# Substitutions in an antibody Fv designed against ApaG

The target was the bacterial protein ApaG: MITEVTEGIKISVDTAYEPTHSQPVNSMFLFSYTITIENCGSETVRLLRRHWHIFESSGEKREVEGKGVVGEQPTLDPGDSHEYTSACDLSTEIGKMHGTYLMERSNTGERFYVNIPEFVMVVPHALN

The starting Fv, with heavy (H:) and light (L:) chains each numbered sequentially, was: VH: QVQLQESGPGLVKPSETLSLTCTVSGFIYKFFRWHWVRQAPGKGLEWLGVIDHKGKADYNTPFTSRLTISVDTSKNQFSLKLSSVTAADTAVYYCARSLNQLIQHWGQGTLVTVSS VL: EIVLTQSPDFQSVTPKEKVTITCRASQSVTIDLHWYQQKPDQSPKLLIKHATELVSGIPSRFSGSGSGTDFTLTINSLEAEDAATYYCQQTDDSPLTFGQGTKLEIK

Structure prediction before any mutation:
């Protein structure tokens, strides 16, 4: 589990290789990731958008940018948390992701970016 | 490879409820979402709605009053009920699976005709 | 609701020619715009995801470009097997919406 805090917003990431949903003979390797977003600050915030950067060991790069997370734009009061699971398919056995969330402070309308810590996705047999 | 198979009556009378089931060859799992999309003869694709593994659904606006999507994880099935049908609901109905909102796996489709 | 307008509705094309299909969104969808191919009596097949990413197994003659509101699907050197209807789709906001479709026929 990897964690980073930006302006009082704590982002935690757990990732797992999903062998039952992967197809190695077709170069398709699926990794699930579970994100926990915790408001450790004193102000209510709302998640507006996500932006992912995905890198593969082949040198291939992708981006994903969109509204919300899995169809939701959670509002977090101080002390609230939101957890969701999604997945990333790679064409190689090794890759990494990092990104940002665009957040909005409910009382002021101020928008700010929260860092999603970089995490590595490795098929277990590729570890030394 | 996941396979999706639509099943249900091919003919439904006007004013009745259209009911379809999609059987999934894998699990109804937490990082997939499950869609219904239809296509009237000679027309384009129309998204009806989506459901997650917990049964949380989101519907296209014109259908919110008469469409219900449900999921049965123990049977690896999700279903569609469309009430008060008319001839305008005649279409090929597809079930589909998405990852990160992106639909890549489609059922073969089943034609449902609304006729007296 | 985000409306996607494709152009043209229909095009008759000679093999080996370059084909361009456009999709215009009523508001920005950033890069959450995808392209599907549908042959008669078949389910849709994903070609391009996130505006520009070619799906594994799709021929390299297909490409996508654009961001925001204006998007293009290009087929470089059309093959006879590319006769189909093509749809753009956005996943930026609910409800998910498709363009009206572009039918390509081979002369």
């Amino acid at each position: 589990m990897i964690t980073e805090v930006t302006e009082g917003i704590k982002i935690s990431v757990d990732t797992a290789y999903e062998p039952t949903h992967s197809q190695p003979v077709n170069s398709m390797f699926l990794f699930s990731y579970t994100i926990t977003i915790e408001n450790c600050g004193s102000e209510t915030v709302r998640l507006l958008r996500r932006h992912w950067h995905i890198f593969e060991s082949s040198g291939e790069k992708r981006e994903v940018e969109g509204k919300g997370v899995v169809g939701e734009q959670p509002t977090l009061d101080p002390g609230d948390s939101h957890e969701y699971t999604s997945a990333c398919d790679l064409s190689t056995e090794i890759g990494k992701m990092h990104g940002t969330y665009l957040m909005e402070r409910s009382n002021t309308g101020e928008r700010f970016y929260v860092n999603i810590p970089e995490f590595v996705m490795v098929v277990p047999h590729a570890l030394n | 490879q996941v396979q999706l198979q639509e099943s249900g009556p091919g003919l439904v009378k006007p004013s009745e409820t259209l009911s379809l089931t999609c059987t999934v060859s894998g699990f109804i799992y937490k990082f997939f979402r499950w869609h219904w999309v239809r296509q009237a003869p000679g027309k384009g694709l129309e998204w009806l709605g989506v459901i997650d593994h917990k049964g949380k659904a989101d519907y296209n606006t014109p259908f919110t009053s008469r469409l219900t999507i449900s999921v049965d994880t123990s049977k690896n099935q999700f279903s569609l009920k469309l009430s008060s049908v008319t001839a305008a609901d005649t279409a090929v109905y597809y079930c589909a699976r998405s990852l990160n909102q992106l639909i890549q796996h489609w059922g073969q489709g089943t034609l449902v005709t609304v006729s007296s | 609701e985000i409306v996607l307008t494709q152009s043209p509705d229909f095009q008759s094309v000679t093999p080996k020619e370059k084909v361009t299909i456009t999709c215009r969104a009523s508001q920005s969808v950033t890069i959450d715009l995808h392209w599907y191919q549908q042959k008669p009596d078949q389910s849709p097949k994903l070609l391009i995801k996130h505006a520009t990413e070619l799906v594994s197994g799709i021929p390299s003659r297909f490409s996508g470009s654009g961001s925001g509101t204006d998007f293009t699907l290009t087929i470089n050197s059309l093959e006879a097997e590319d006769a189909a209807t093509y749809y753009c789709q956005q996943t930026d906001d609910s409800p998910l919406t498709f363009g009206q479709g572009t039918k390509l026929e081979i002369k």

Binding was never measured; every structure and outcome here was a computed prediction.

1. When H:Y29L and H:R33L went into the starting design, predicted affinity for the target roughly held. Leucine at H:29 lay against target H21, as tyrosine had. H:R33 had only grazed target V70 and G71, whereas leucine settled onto V70. Elsewhere, L:I31 gained contact with target E63, but H:F31 lost target H21, and L:D32 and L:D92 came near the similarly charged target E65. Gains and losses may have cancelled, and the starting design stayed.

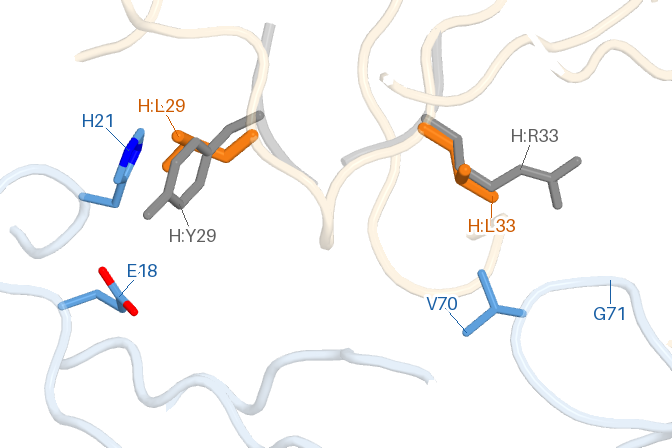
H:Y29L and H:R33L, with old side chains in gray, new ones in orange, and target E18, H21, V70 and G71 in blue. The close-ups each come from a single predicted structure, whose polar contacts are dashed; the text follows the consensus of the predictions, so the two can differ.

2. Adding H:R33N alone was expected to make binding weaker than in the starting design. The arginine had brushed target V70 and G71, and with asparagine the binder could not be placed reliably. Perhaps a short polar side chain lacked the nonpolar reach that arginine's stem and leucine both offered. The substitution was dropped.

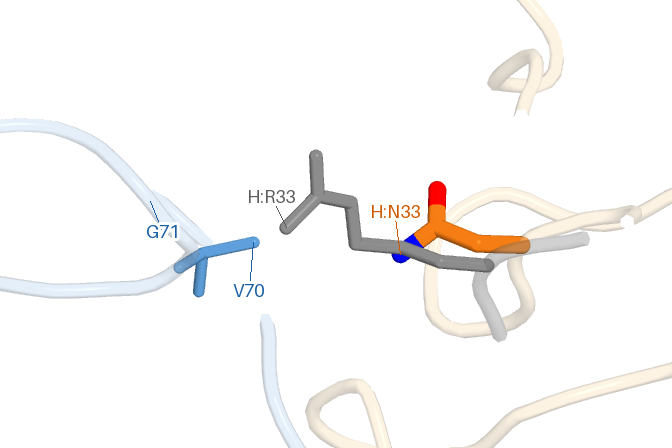
H:R33N beside target V70 and G71.

3. I called H:F32N a predicted loser for binding, compared with the starting design. This phenylalanine in CDR-H1, the first heavy-chain binding loop, had rested against target H21. The mutant gave no dependable complex, so I could only infer that the ring's packing mattered. Phenylalanine stayed.

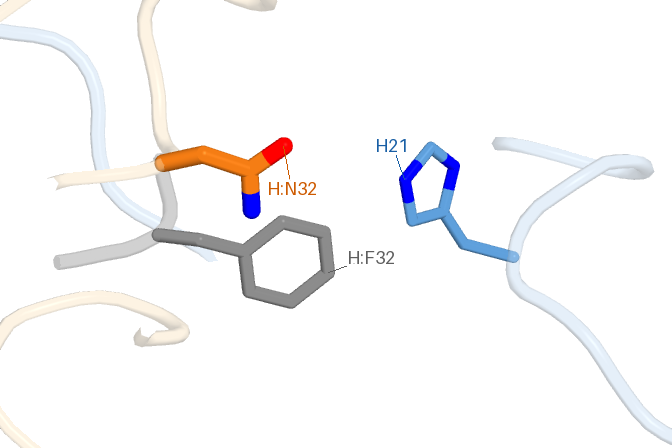
H:F32N beside target H21.

4. Once H:Y29K and H:L99F were introduced, binding was expected to decrease relative to the starting design. H:Y29 had touched target H21, and H:L99, in CDR-H3, had touched target A87. With the mutant's position on the target uncertain, I could not divide the blame, and neither substitution was kept.

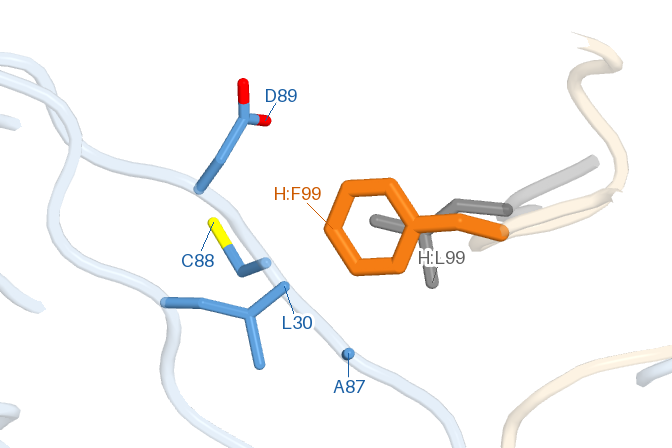
H:L99F with target L30, A87, C88 and D89.

5. The computed verdict on H:K30Y with H:N100H was affinity-reducing. H:K30 had leaned on target T85, while H:N100 had hydrogen-bonded to target S86 and the backbone of A87. Either new ring may have fitted poorly along this strand, but no trustworthy structure emerged to show it. The starting design remained the best so far.

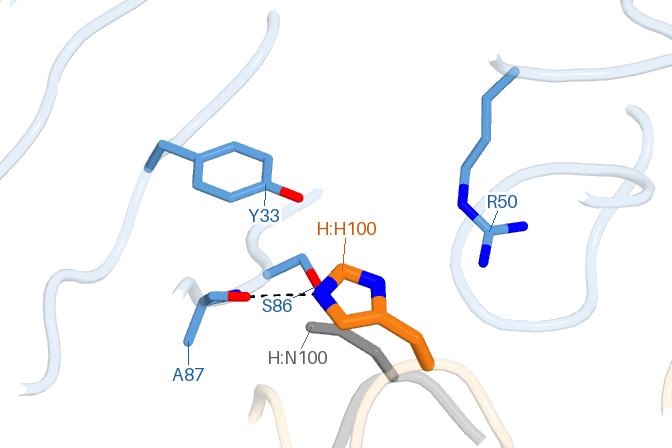
H:N100H with target Y33, R50, S86 and A87.

6. For H:F31R with L:D93V, the model returned impaired binding. H:F31 had nestled among target E18, H21, L30, S32, T85, S86 and A87, and L:D93 had formed a salt bridge with target K67. The mutant's placement was unresolved. Losing either the broad aromatic contact or the charge pair could have been responsible, and both original residues stayed.

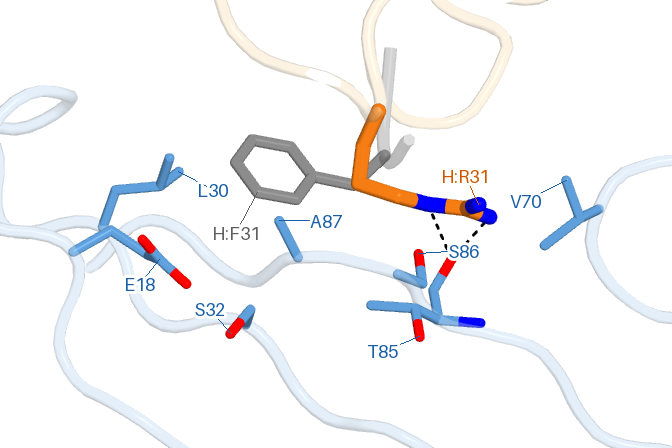
H:F31R among target E18, L30, S32, V70, T85, S86 and A87.

7. When H:N100D went into the binder, predicted affinity rose far above that of the starting design. Asparagine's hydrogen bonds to target S86 and A87 gave way to a salt bridge with target R50, and L:T30 gained packing against target E65. Aspartate is nearly the same size as asparagine, so the likeliest explanation was its negative charge meeting the arginine. This mutant became the best design so far.

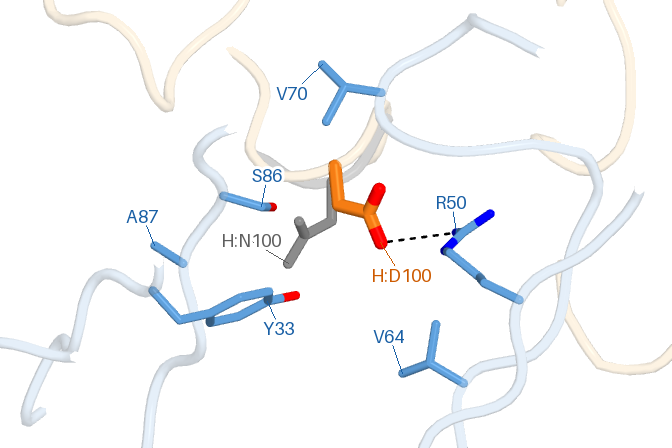
H:N100D with target R50, S86, A87 and their neighbors.

8. Adding H:L99A to that design was expected to make binding much weaker. Leucine had covered target A87, and with alanine no convincing bound arrangement appeared. A lone methyl group was probably too small to supply the hydrophobic packing needed there, so leucine was retained.

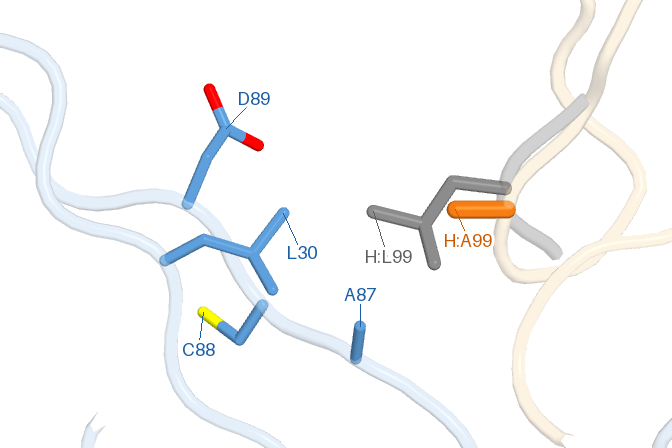
H:L99A with target L30, A87, C88 and D89.

9. I called H:F32K with H:R33K a heavy loser for predicted binding. In the best design so far, H:F32 lay against target H21 and H:R33 against target V70. The lysines' contacts could not be established. Removing the H:32 ring had again accompanied a loss, although the neighboring substitution might have contributed. Both were discarded.

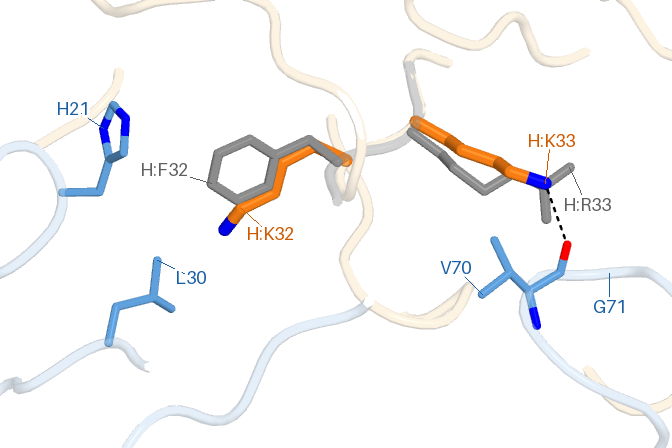
H:F32K and H:R33K with target H21, L30, V70 and G71.

10. Once H:Q101L and L:D32A were introduced, binding was expected to increase greatly over the best design so far. Glutamine had skimmed target G71, whereas leucine packed against target V70. L:D32 had sat at the edge of target E65 and G66, and alanine still grazed E65. L:D92 gained a backbone-to-backbone hydrogen bond with target K67, while L:T30 lost its hydrogen bond to target E65. Better hydrophobic packing, less repulsion between acids, or both could have explained the gain. The pair was carried forward with H:N100D.

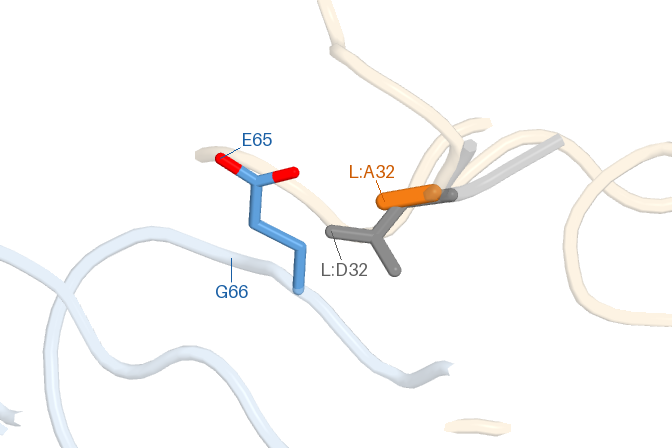
L:D32A beside target E65 and G66.

11. The computed verdict on L:A32S with L:S94L was roughly affinity-neutral. Serine at L:32 hydrogen-bonded to the backbone of target E65, and L:94, previously without a lasting contact, reached target G71. H:K56 and H:L99 also gained packing. Against that, L:T30 and L:D92 lost hydrogen bonds to target R49 and K67 respectively, and L:I31 came off target V64. The exchange apparently balanced out, and the mutant was set aside.

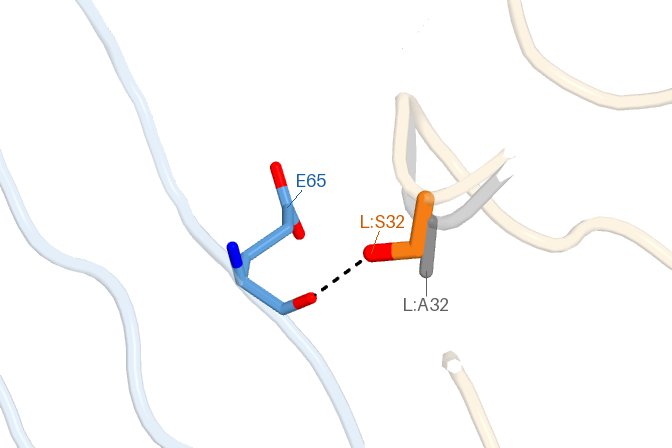
L:A32S beside target E65.

12. For H:L99F alone, the model returned essentially unaltered binding. Leucine had touched target A87; phenylalanine also reached target L30 and D89, and H:F32 picked up target L30. The wider contact brought no clear advantage, so leucine stayed. This cast some suspicion on H:Y29K in mutant 4, though the surrounding design had since changed.

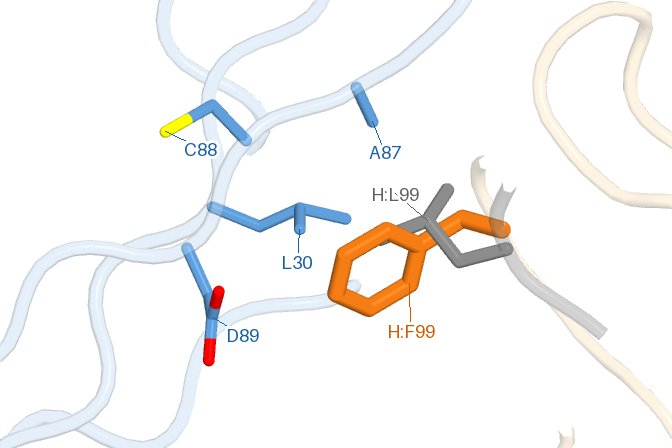
H:L99F with target L30, A87, C88 and D89.

13. When H:L99I and L:S94L went in together, predicted affinity rose. Isoleucine kept the contact with target A87 and added target L30, while leucine at L:94 met target G71, which serine had not held. Both plausibly extended the nonpolar packing. L:S94L had appeared earlier in a neutral pair, but neither substitution was tested alone, so neither could take the credit. This mutant became the best design so far.

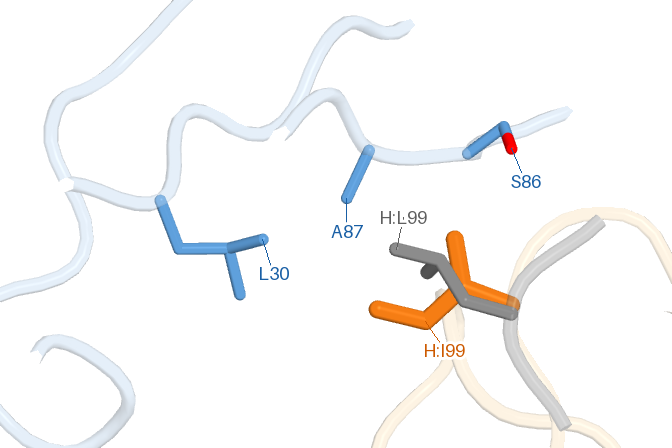
H:L99I with target L30, S86 and A87.

14. Adding H:L101W and L:A32D was expected to make binding far weaker. Tryptophan kept leucine's contact with target V70 and spread onto G71. Aspartate, like alanine, grazed target E65, and also brushed R50, G66 and K67. Meanwhile, L:T30 lost its hydrogen bond to target R49, L:I31 its packing on target E65, and L:D92 its backbone pairing with target K67. The bulky ring or the restored negative charge may have unseated the light chain. Neither was kept.

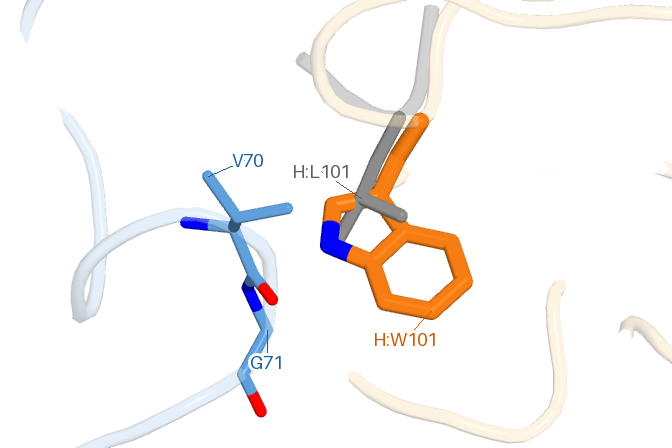
H:L101W beside target V70 and G71.

15. I called H:K30L with L:H50Y about neutral for predicted binding. Leucine took over lysine's contact with target T85, suggesting that the charge was dispensable, and tyrosine replaced histidine against target V64. L:E53 approached the similarly charged target E60, L:D92 lost a hydrogen bond to the backbone of target K67, and L:L94 left target G71. The best design so far was unchanged.

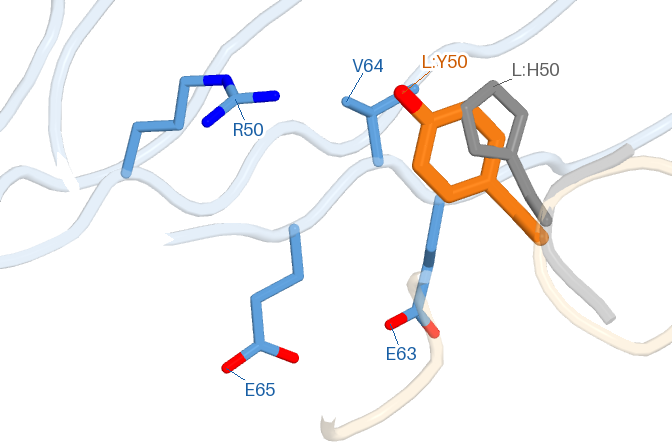
L:H50Y with target R50, E63, V64 and E65.

16. Once H:Y29Q and H:K56Y were introduced, binding was expected to stay about level with the best design so far. Glutamine still lay against target H21, but tyrosine at H:56 gave up lysine's contact with target E72. H:F32 gained target L30 as H:I99 lost it, and L:D92 shed a hydrogen bond to target K67. Neither replaced side chain seemed essential, and the mutant was not adopted.

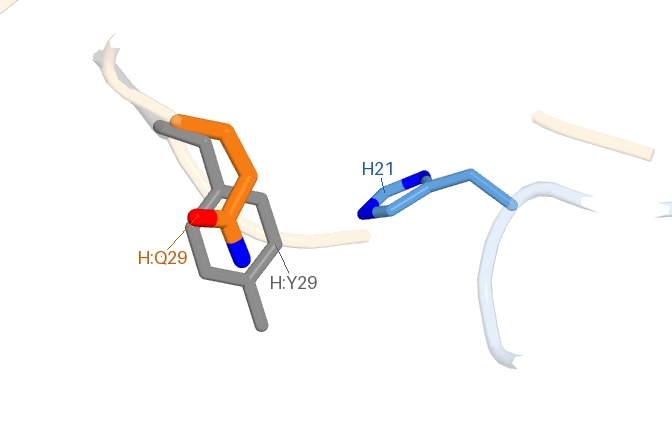
H:Y29Q beside target H21.

17. The computed verdict on L:H50F with L:S56Q was close to affinity-neutral. Phenylalanine rested on target V64 as histidine had, and glutamine hydrogen-bonded to the backbone of target N26, which serine had only skimmed. That gain may have been offset as L:D92 lost a hydrogen bond to target K67 and L:L94 slipped off target G71. Neither substitution was carried forward.

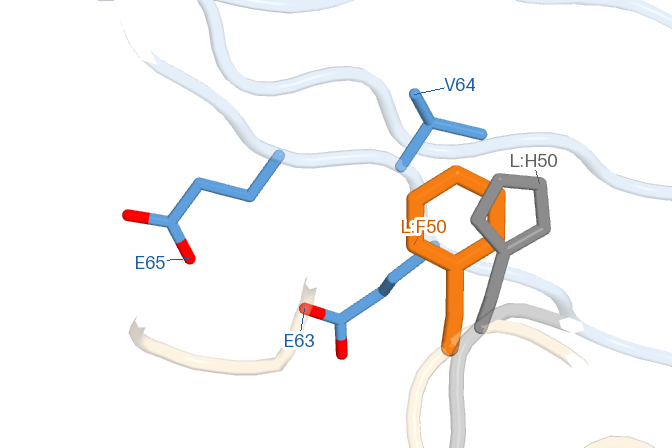
L:H50F with target E63, V64 and E65.

The best design overall was mutant 13, carrying H:L99I, H:N100D, H:Q101L, L:D32A and L:S94L. Its interface was modelled with confidence, and its predicted binding was far better than that of the start.

Its sequence was: VH: QVQLQESGPGLVKPSETLSLTCTVSGFIYKFFRWHWVRQAPGKGLEWLGVIDHKGKADYNTPFTSRLTISVDTSKNQFSLKLSSVTAADTAVYYCARSIDLLIQHWGQGTLVTVSS VL: EIVLTQSPDFQSVTPKEKVTITCRASQSVTIALHWYQQKPDQSPKLLIKHATELVSGIPSRFSGSGSGTDFTLTINSLEAEDAATYYCQQTDDLPLTFGQGTKLEIK

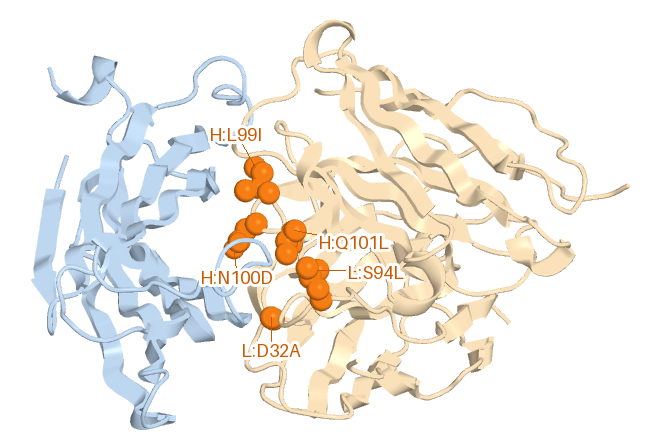
The whole final complex, with the target in pale blue, the binder in pale orange, and side chains that differ from the start as orange spheres.

So what did ApaG want from a binder? Most clearly, the predictions favored aspartate at H:100, paired with target R50. On either side they favored substantial hydrophobic residues: isoleucine at H:99 against target L30 and A87, and leucine at H:101 against target V70. In the light chain they favored a small, uncharged residue at L:32, beside target E65, and leucine at L:94, against target G71. Those four substitutions arrived in pairs, so their separate worth remained uncertain.

The favored designs also kept aromatic rings at H:31, over the target strand from T85 to A87, and at H:32, against target H21. They kept the acids L:D92 and L:D93 opposite target R49 and K67. Positions H:29, H:30, H:56, L:50 and L:56 each accepted some change without a predicted gain.

The predictions argued against alanine at H:99 and asparagine at H:32 or H:33. They also disfavored combining tryptophan at H:101 with an acid at L:32. Extra contacts alone did not reliably improve predicted binding; the large gains came with side chains that matched the local charge and hydrophobicity of the target.